# Interface edits in a nanobody designed against an Imm8 family immunity protein

The nanobody covers several β-strands and adjoining loops of its target, an Imm8 family immunity protein from Streptosporangiaceae. This surface mixes nonpolar side chains with acidic ones. All structures and outcomes described here are model predictions, not experimental results.

Target sequence: MRAEVKGFHSPDLAWGMEIPSGDCFGIVLQIFIGPIGGDGEESFDVLICTPDYLQKQVRESGIVDGRHHLIIDTFDHQKIEYYIQKRVASIESETWDRLAEKLGRIGLWEYEDYED

Starting nanobody: QVQLVESGGGSVQAGGSLRLSCAASGKLFSNYIVGWFRQAPGKEREGVAALKLSDGKTYYADSVKGRFTVSLDNAKNTVYLQMNSLKPEDTALYYCAAYERPSGGGQPFRIKYYWGQGTQVTVSA

A model of the two together, with the target as the first chain:
């Protein structure tokens, strides 16, 4: 089973329509990923940030766990999307749940650590 | 918790107008983006228009610039999409979206993204 990106959204940026100003920013990107050619999608979230933003976080909290951070120099929607799509395409598993667990290496899966 | 109710969809002839409404039952936070999205059959969901609540700036996909206008009525807690000069290519299921960050949640950037049910817009030639 392989996955594909179904869409990109952000609560912090008009994704595909806006470029962040300055060299110190952090934005959340929601990546909707589902089975290739199939219906349905689940969210995998990343923080896209600059090194200066990350340094600011470290100074304020002392320690940043760095998980699901995508650290960039120059903001470019096409490069970010291509990188994520390439990472998603490189992952394969037998079931959706196992595939989604691996996709959790790319972004915070909405069902990570979910118990029924 | 935020609930979204979309309305105002329907069928119109090319060149016509529709106004979509997205009524929110929860508070829209001033540092967030509220957006309209659309999905046609067999296509990826695409952003159409966005309103950044922090500064009131609006953003539009190139395909709708000059024809669509997004706005917010704070008193009614409702986001609108005014669609003018409609084309058959605008035929899609239109969604609005909002989100929240759970109190005391896990990751600092964890959010929940809520979609409305969508409202169908059909534009005939």

Residues are numbered sequentially along each chain, not by an antibody scheme. Initially, CDR1 and CDR2 meet the target loop spanning P11 to E18, while CDR3 and several framework residues extend over the strands. Each variant is built on and compared with the template, the best design so far.

## Variant 1: Y99R and F109L

Together, Y99R and F109L score far below the starting template. There, binder Y99 rests on target P11, and binder F109 lies against target D45, V46, L47, H68 and L108. The variant cannot be placed reliably, and the effects of its edits cannot be separated.

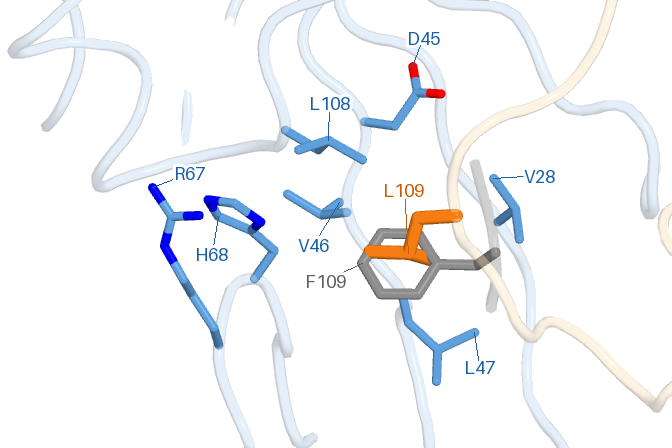
F109L is shown near target V28, D45, L47, H68 and L108, with the old side chain gray, the new one orange and target residues blue. Throughout, dashed lines are the polar contacts of just the one model drawn; some don't hold up in repeat predictions, and the text doesn't count them.

## Variant 2: Y99W

Y99W underperforms in silico. A larger ring may fit poorly where tyrosine meets target P11, although the modelled pose is too uncertain to confirm crowding.

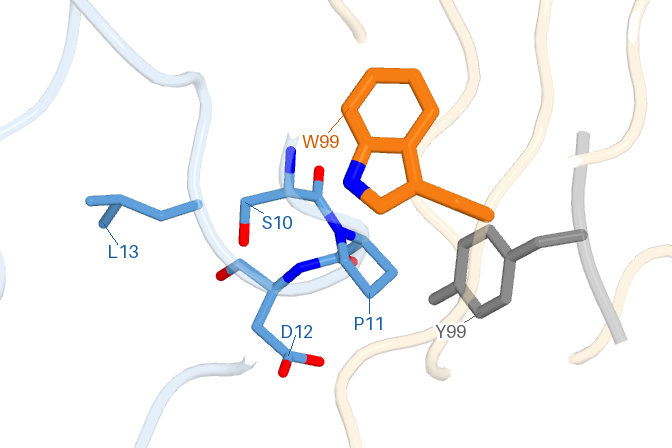
Y99W is overlaid on the template pose beside target S10, P11, D12 and L13.

## Variant 3: Y59D

With Y59D, predicted binding is much weaker. The CDR2 tyrosine covers target A14, M17 and E18 and hydrogen-bonds to E18. No dependable pose emerges, but aspartate plausibly sacrifices that packing and brings negative charge toward the glutamate.

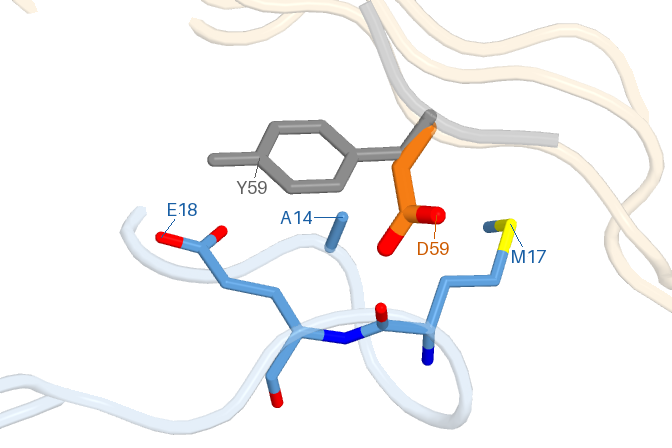
Y59D is overlaid on the template pose beside target A14, M17 and E18.

## Variant 4: Y99V and Y113E

The pair Y99V and Y113E outperforms the template in silico and is carried forward. Binder V99 keeps the contact with target P11 and adds H9, while binder position 113 moves from target Q30 to F32. Smaller side chains may let CDR3 settle against the strands, though neither edit is tested alone.

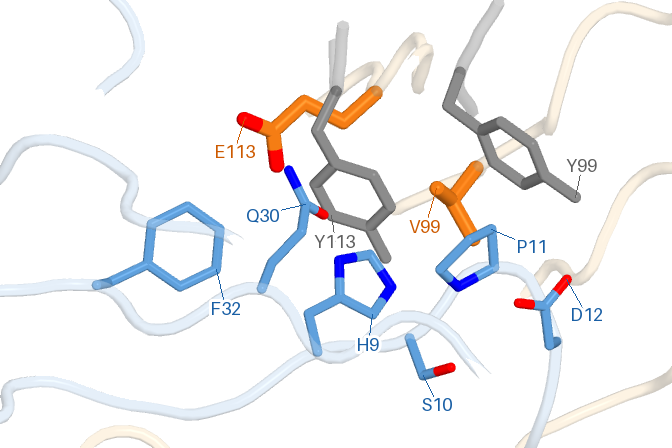
Y99V and Y113E appear with target H9, P11, Q30 and F32.

## Variant 5: I111F

I111F is computed to be favorable and joins the template. Both side chains touch target P11, V28, Q30 and D45, so the ring presumably fills the same site more completely. Elsewhere, binder K52, R101 and W115 gain packing on target E18, D12 and H9, respectively. Binder I33 leaves target P11, and binder Y59 loses its hydrogen bond.

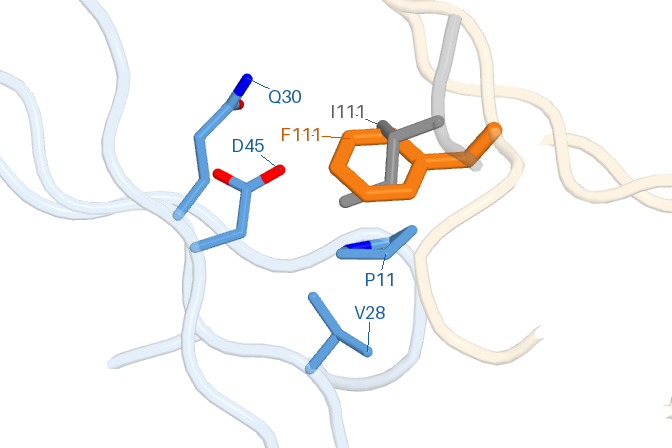
I111F is shown among target P11, V28, Q30 and D45.

## Variant 6: Q107S

Q107S scores about level with the template and is not retained. In this background, neither glutamine nor serine at this CDR3 position touches the target consistently.

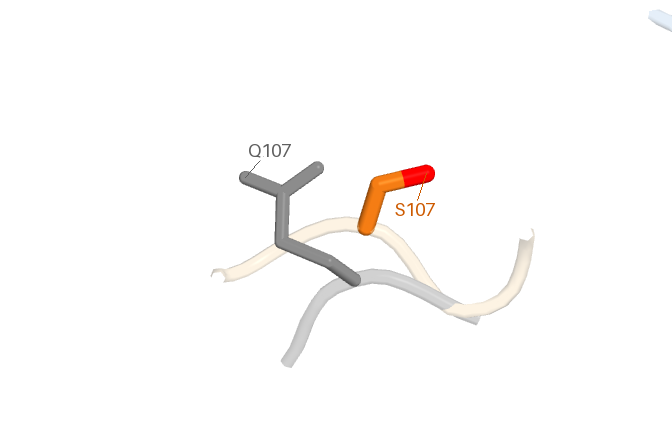
Q107S is shown with no target residue near enough to draw.

## Variant 7: F109P

F109P is markedly inferior by the score. Phenylalanine spans target V28, D45, V46, L47 and L108, whereas proline reaches only V28. Binder P108 and R110 pick up nearby contacts, apparently too little to replace a ring on this largely nonpolar patch. Proline may also constrain the loop.

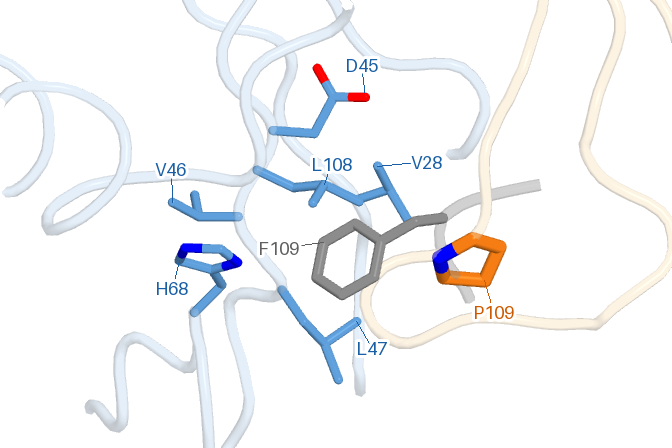
F109P appears with target V28, D45, V46, L47, H68 and L108.

## Variant 8: G105S

G105S leaves predicted binding essentially unchanged, and the template stands. Neither residue holds a lasting contact with the target. Binder R101 loses packing on target D12 at no evident cost.

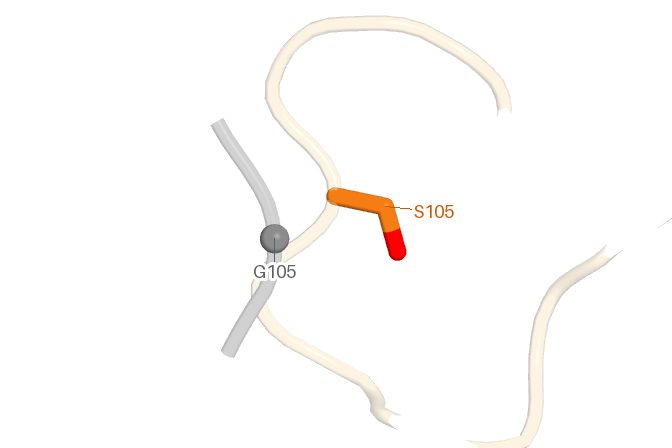
G105S is shown with no target residue in drawing range.

## Variant 9: Y59K and R101Y

Combining Y59K with R101Y is computed to be strongly unfavorable. The edits remove the ring lying on target A14, M17 and E18, along with the arginine that touches target P11 and forms a salt bridge with D12. Either loss could matter, and the variant has no trustworthy pose to examine.

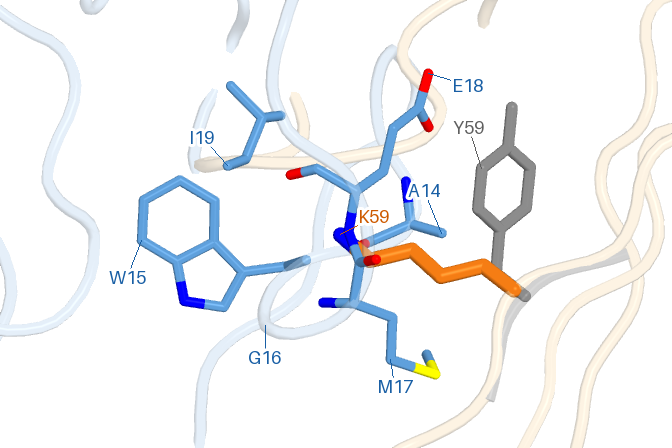
Y59K is overlaid on the template pose beside the target segment A14 to I19.

## Variant 10: G106D and E113L

G106D with E113L scores above the template, and both edits are kept. Binder position 106 has no stable target contact before or after. At binder position 113, glutamate hydrogen-bonds to target H9 and Q30 and touches F32; leucine gives up those bonds and lies against H9 and F32. Nonpolar packing may suit these rings better, but a contribution from G106D cannot be excluded.

Binder I33, K52 and R101 also lose packing on target L13, E18 and D12, respectively, although the salt bridges of the latter two persist.

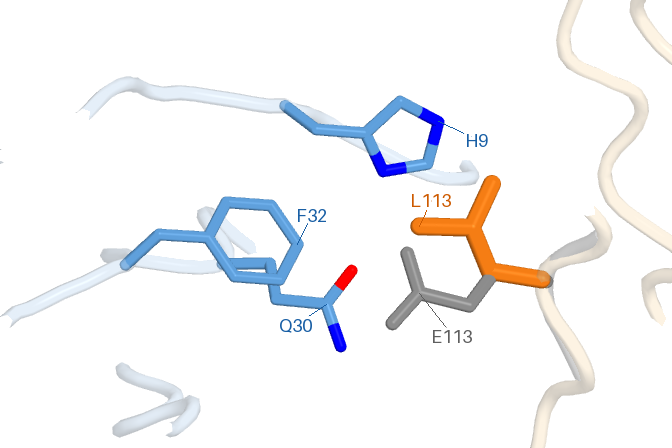
E113L is shown with target H9, Q30 and F32.

## Variant 11: G105S and Q107S

Paired, G105S and Q107S are roughly neutral in silico and are not adopted. Neither serine settles on the target, and neither do the residues they replace.

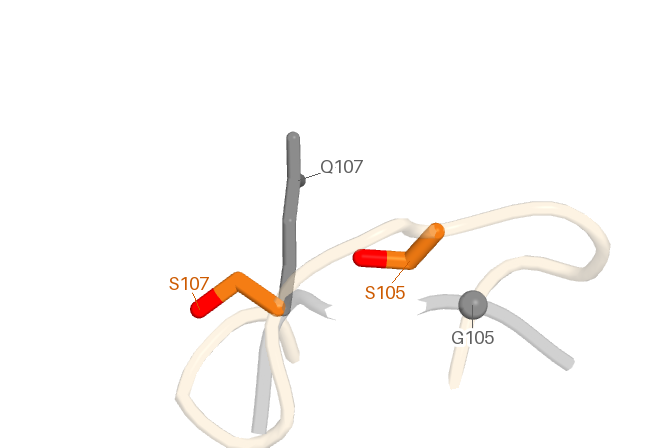
G105S and Q107S are shown with the old binder overlaid on the new pose and no target residue close enough to draw.

## Variant 12: G105S

On the updated template, G105S alone makes no appreciable difference to the score. The position still lacks a persistent target partner, and glycine stays.

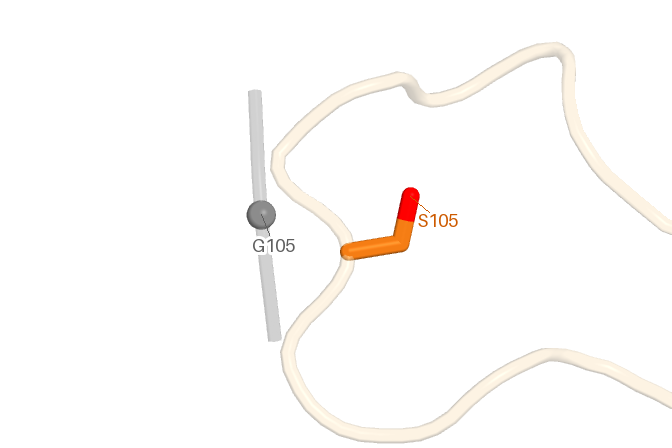
G105S appears without target residues, none being close enough to draw.

## Variant 13: I33T and F111V

Predicted binding is far weaker with I33T and F111V. Binder position 33, in CDR1, trades packing on target D12 for a glancing contact with P11. Binder V111 keeps target P11 and Q30 but no longer reaches V28. Binder F109 also loses target L47, and framework E44 leaves target V5 and K6, while binder R110 gains contacts. Poorer filling of the interface is a likely cause, though either edit could be responsible.

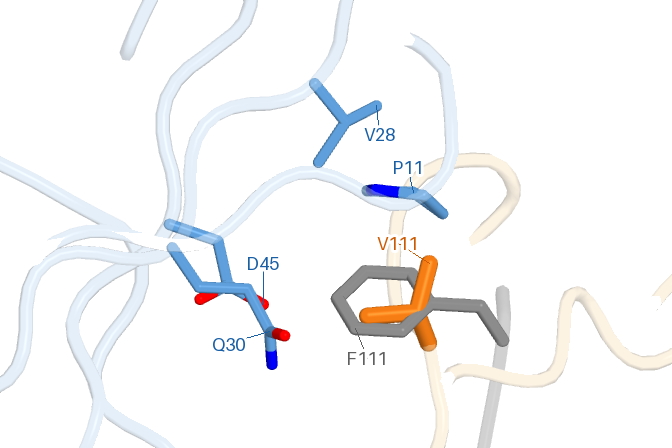
F111V is shown among target P11, V28, Q30 and D45.

## Variant 14: R101K and F109S

The variant carrying R101K and F109S underperforms severely in silico. Lysine preserves the contact with target P11 and the salt bridge with D12, but serine only grazes target D45 and L108. The pose shifts, and binder E44 leaves target V5 and K6. Loss of the phenyl ring seems the likelier cause, given F109P, but is not isolated here.

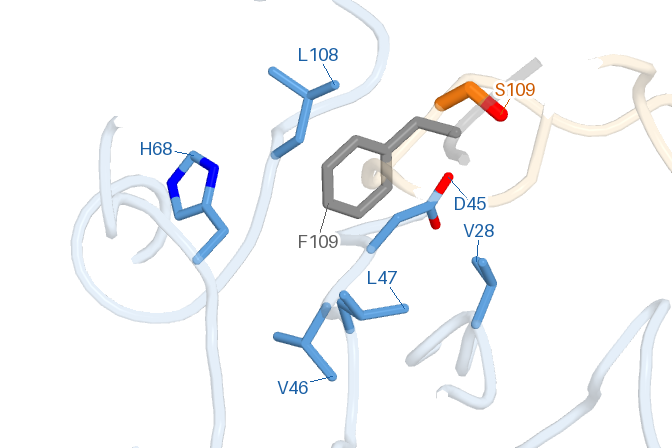
F109S appears with target V28, D45, V46, L47, H68 and L108.

## Variant 15: I33N and L113Y

I33N plus L113Y scores far below the template. Binder N33 hydrogen-bonds to the backbone of target P11 instead of packing on D12, and binder Y113 meets target Q30 instead of H9 and F32. The lost packing may outweigh the new interactions, which include binder W115 on target H9; each edit's share is unknown.

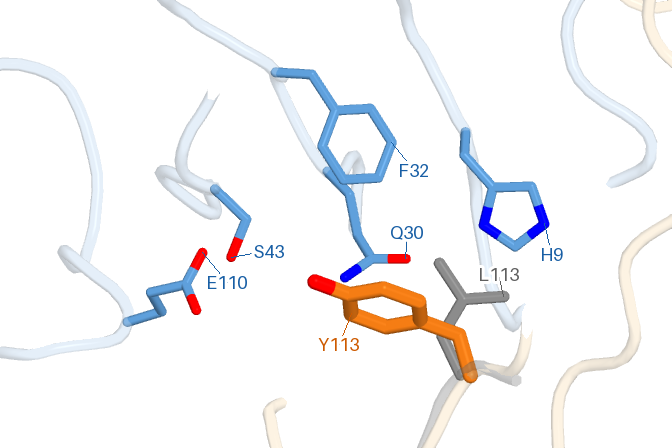
L113Y is shown with target H9, Q30, F32, S43 and E110.

## Variant 16: I33M and Y59W

With I33M and Y59W, the design scores on a par with the template, which is retained. Binder position 33 moves from target D12 to L13 and A14, while tryptophan covers target A14, M17 and E18 as tyrosine does. Preserving nonpolar and aromatic character may explain the tolerance, although opposing effects could also cancel.

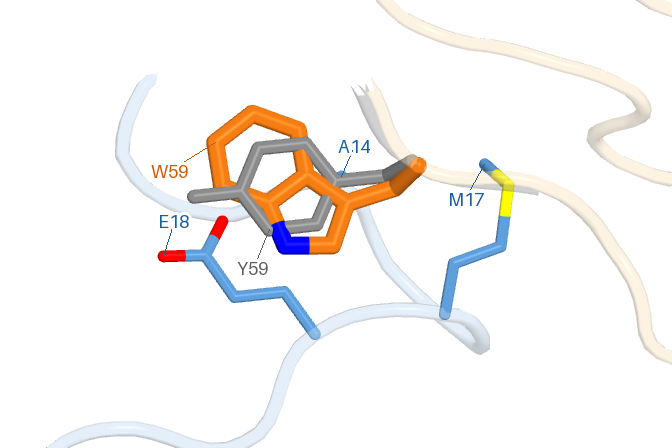
Y59W is shown beside target A14, M17 and E18.

## Variant 17: F109H

F109H is computed to be highly unfavorable. Histidine loses target V28, V46 and L47 and merely brushes D45 and L108. In the binder framework, E44 leaves target V5 and K6, and R45 loses its backbone hydrogen bond to target K6. A smaller, more polar ring appears to be a poor match for the patch, despite new contacts from binder I33 and R110.

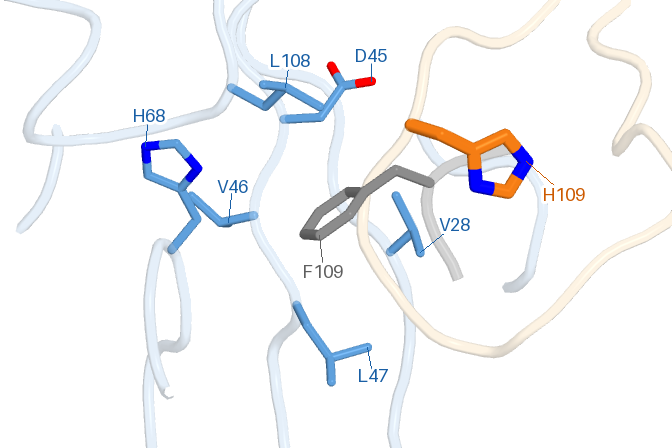
F109H appears with target V28, D45, V46, L47, H68 and L108.

## Final design: Y99V, G106D, I111F and E113L

Variant 10 is the best design overall. It is far superior to the starting nanobody by the score, and its interface is predicted with confidence.

Final sequence: QVQLVESGGGSVQAGGSLRLSCAASGKLFSNYIVGWFRQAPGKEREGVAALKLSDGKTYYADSVKGRFTVSLDNAKNTVYLQMNSLKPEDTALYYCAAVERPSGGDQPFRFKLYWGQGTQVTVSA

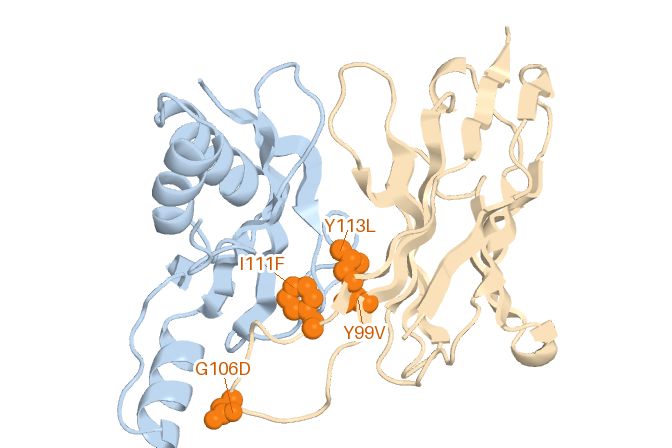
The final complex is shown with the target pale blue, the binder pale orange and side chains that differ from the start as orange spheres.

## What the predictions favor on this target

The predictions favor a nonpolar CDR3 face against the target strands. The clearest evidence supports phenylalanine at binder 109, over target V28, V46, L47 and L108, and at binder 111, over target P11, V28 and Q30. Paired edits suggest compact valine at binder 99, beside target H9 and P11, and leucine at binder 113, against target H9 and F32.

Around this core, the best-scoring designs keep an aromatic residue at binder 59, a nonpolar one at 33 and a positive charge at 101 facing target D12, although 33 and 101 are never edited alone. The salt bridges from binder R45 and K52 to target E41 and E18 remain untested, and serine at binder 105 or 107 makes little difference.

The predictions argue against proline or histidine at binder 109, tryptophan at 99 and aspartate at 59. Paired edits also caution, less firmly, against leucine or serine at 109, arginine at 99, lysine at 59, valine at 111, tyrosine at 101 or 113, and small polar residues at 33.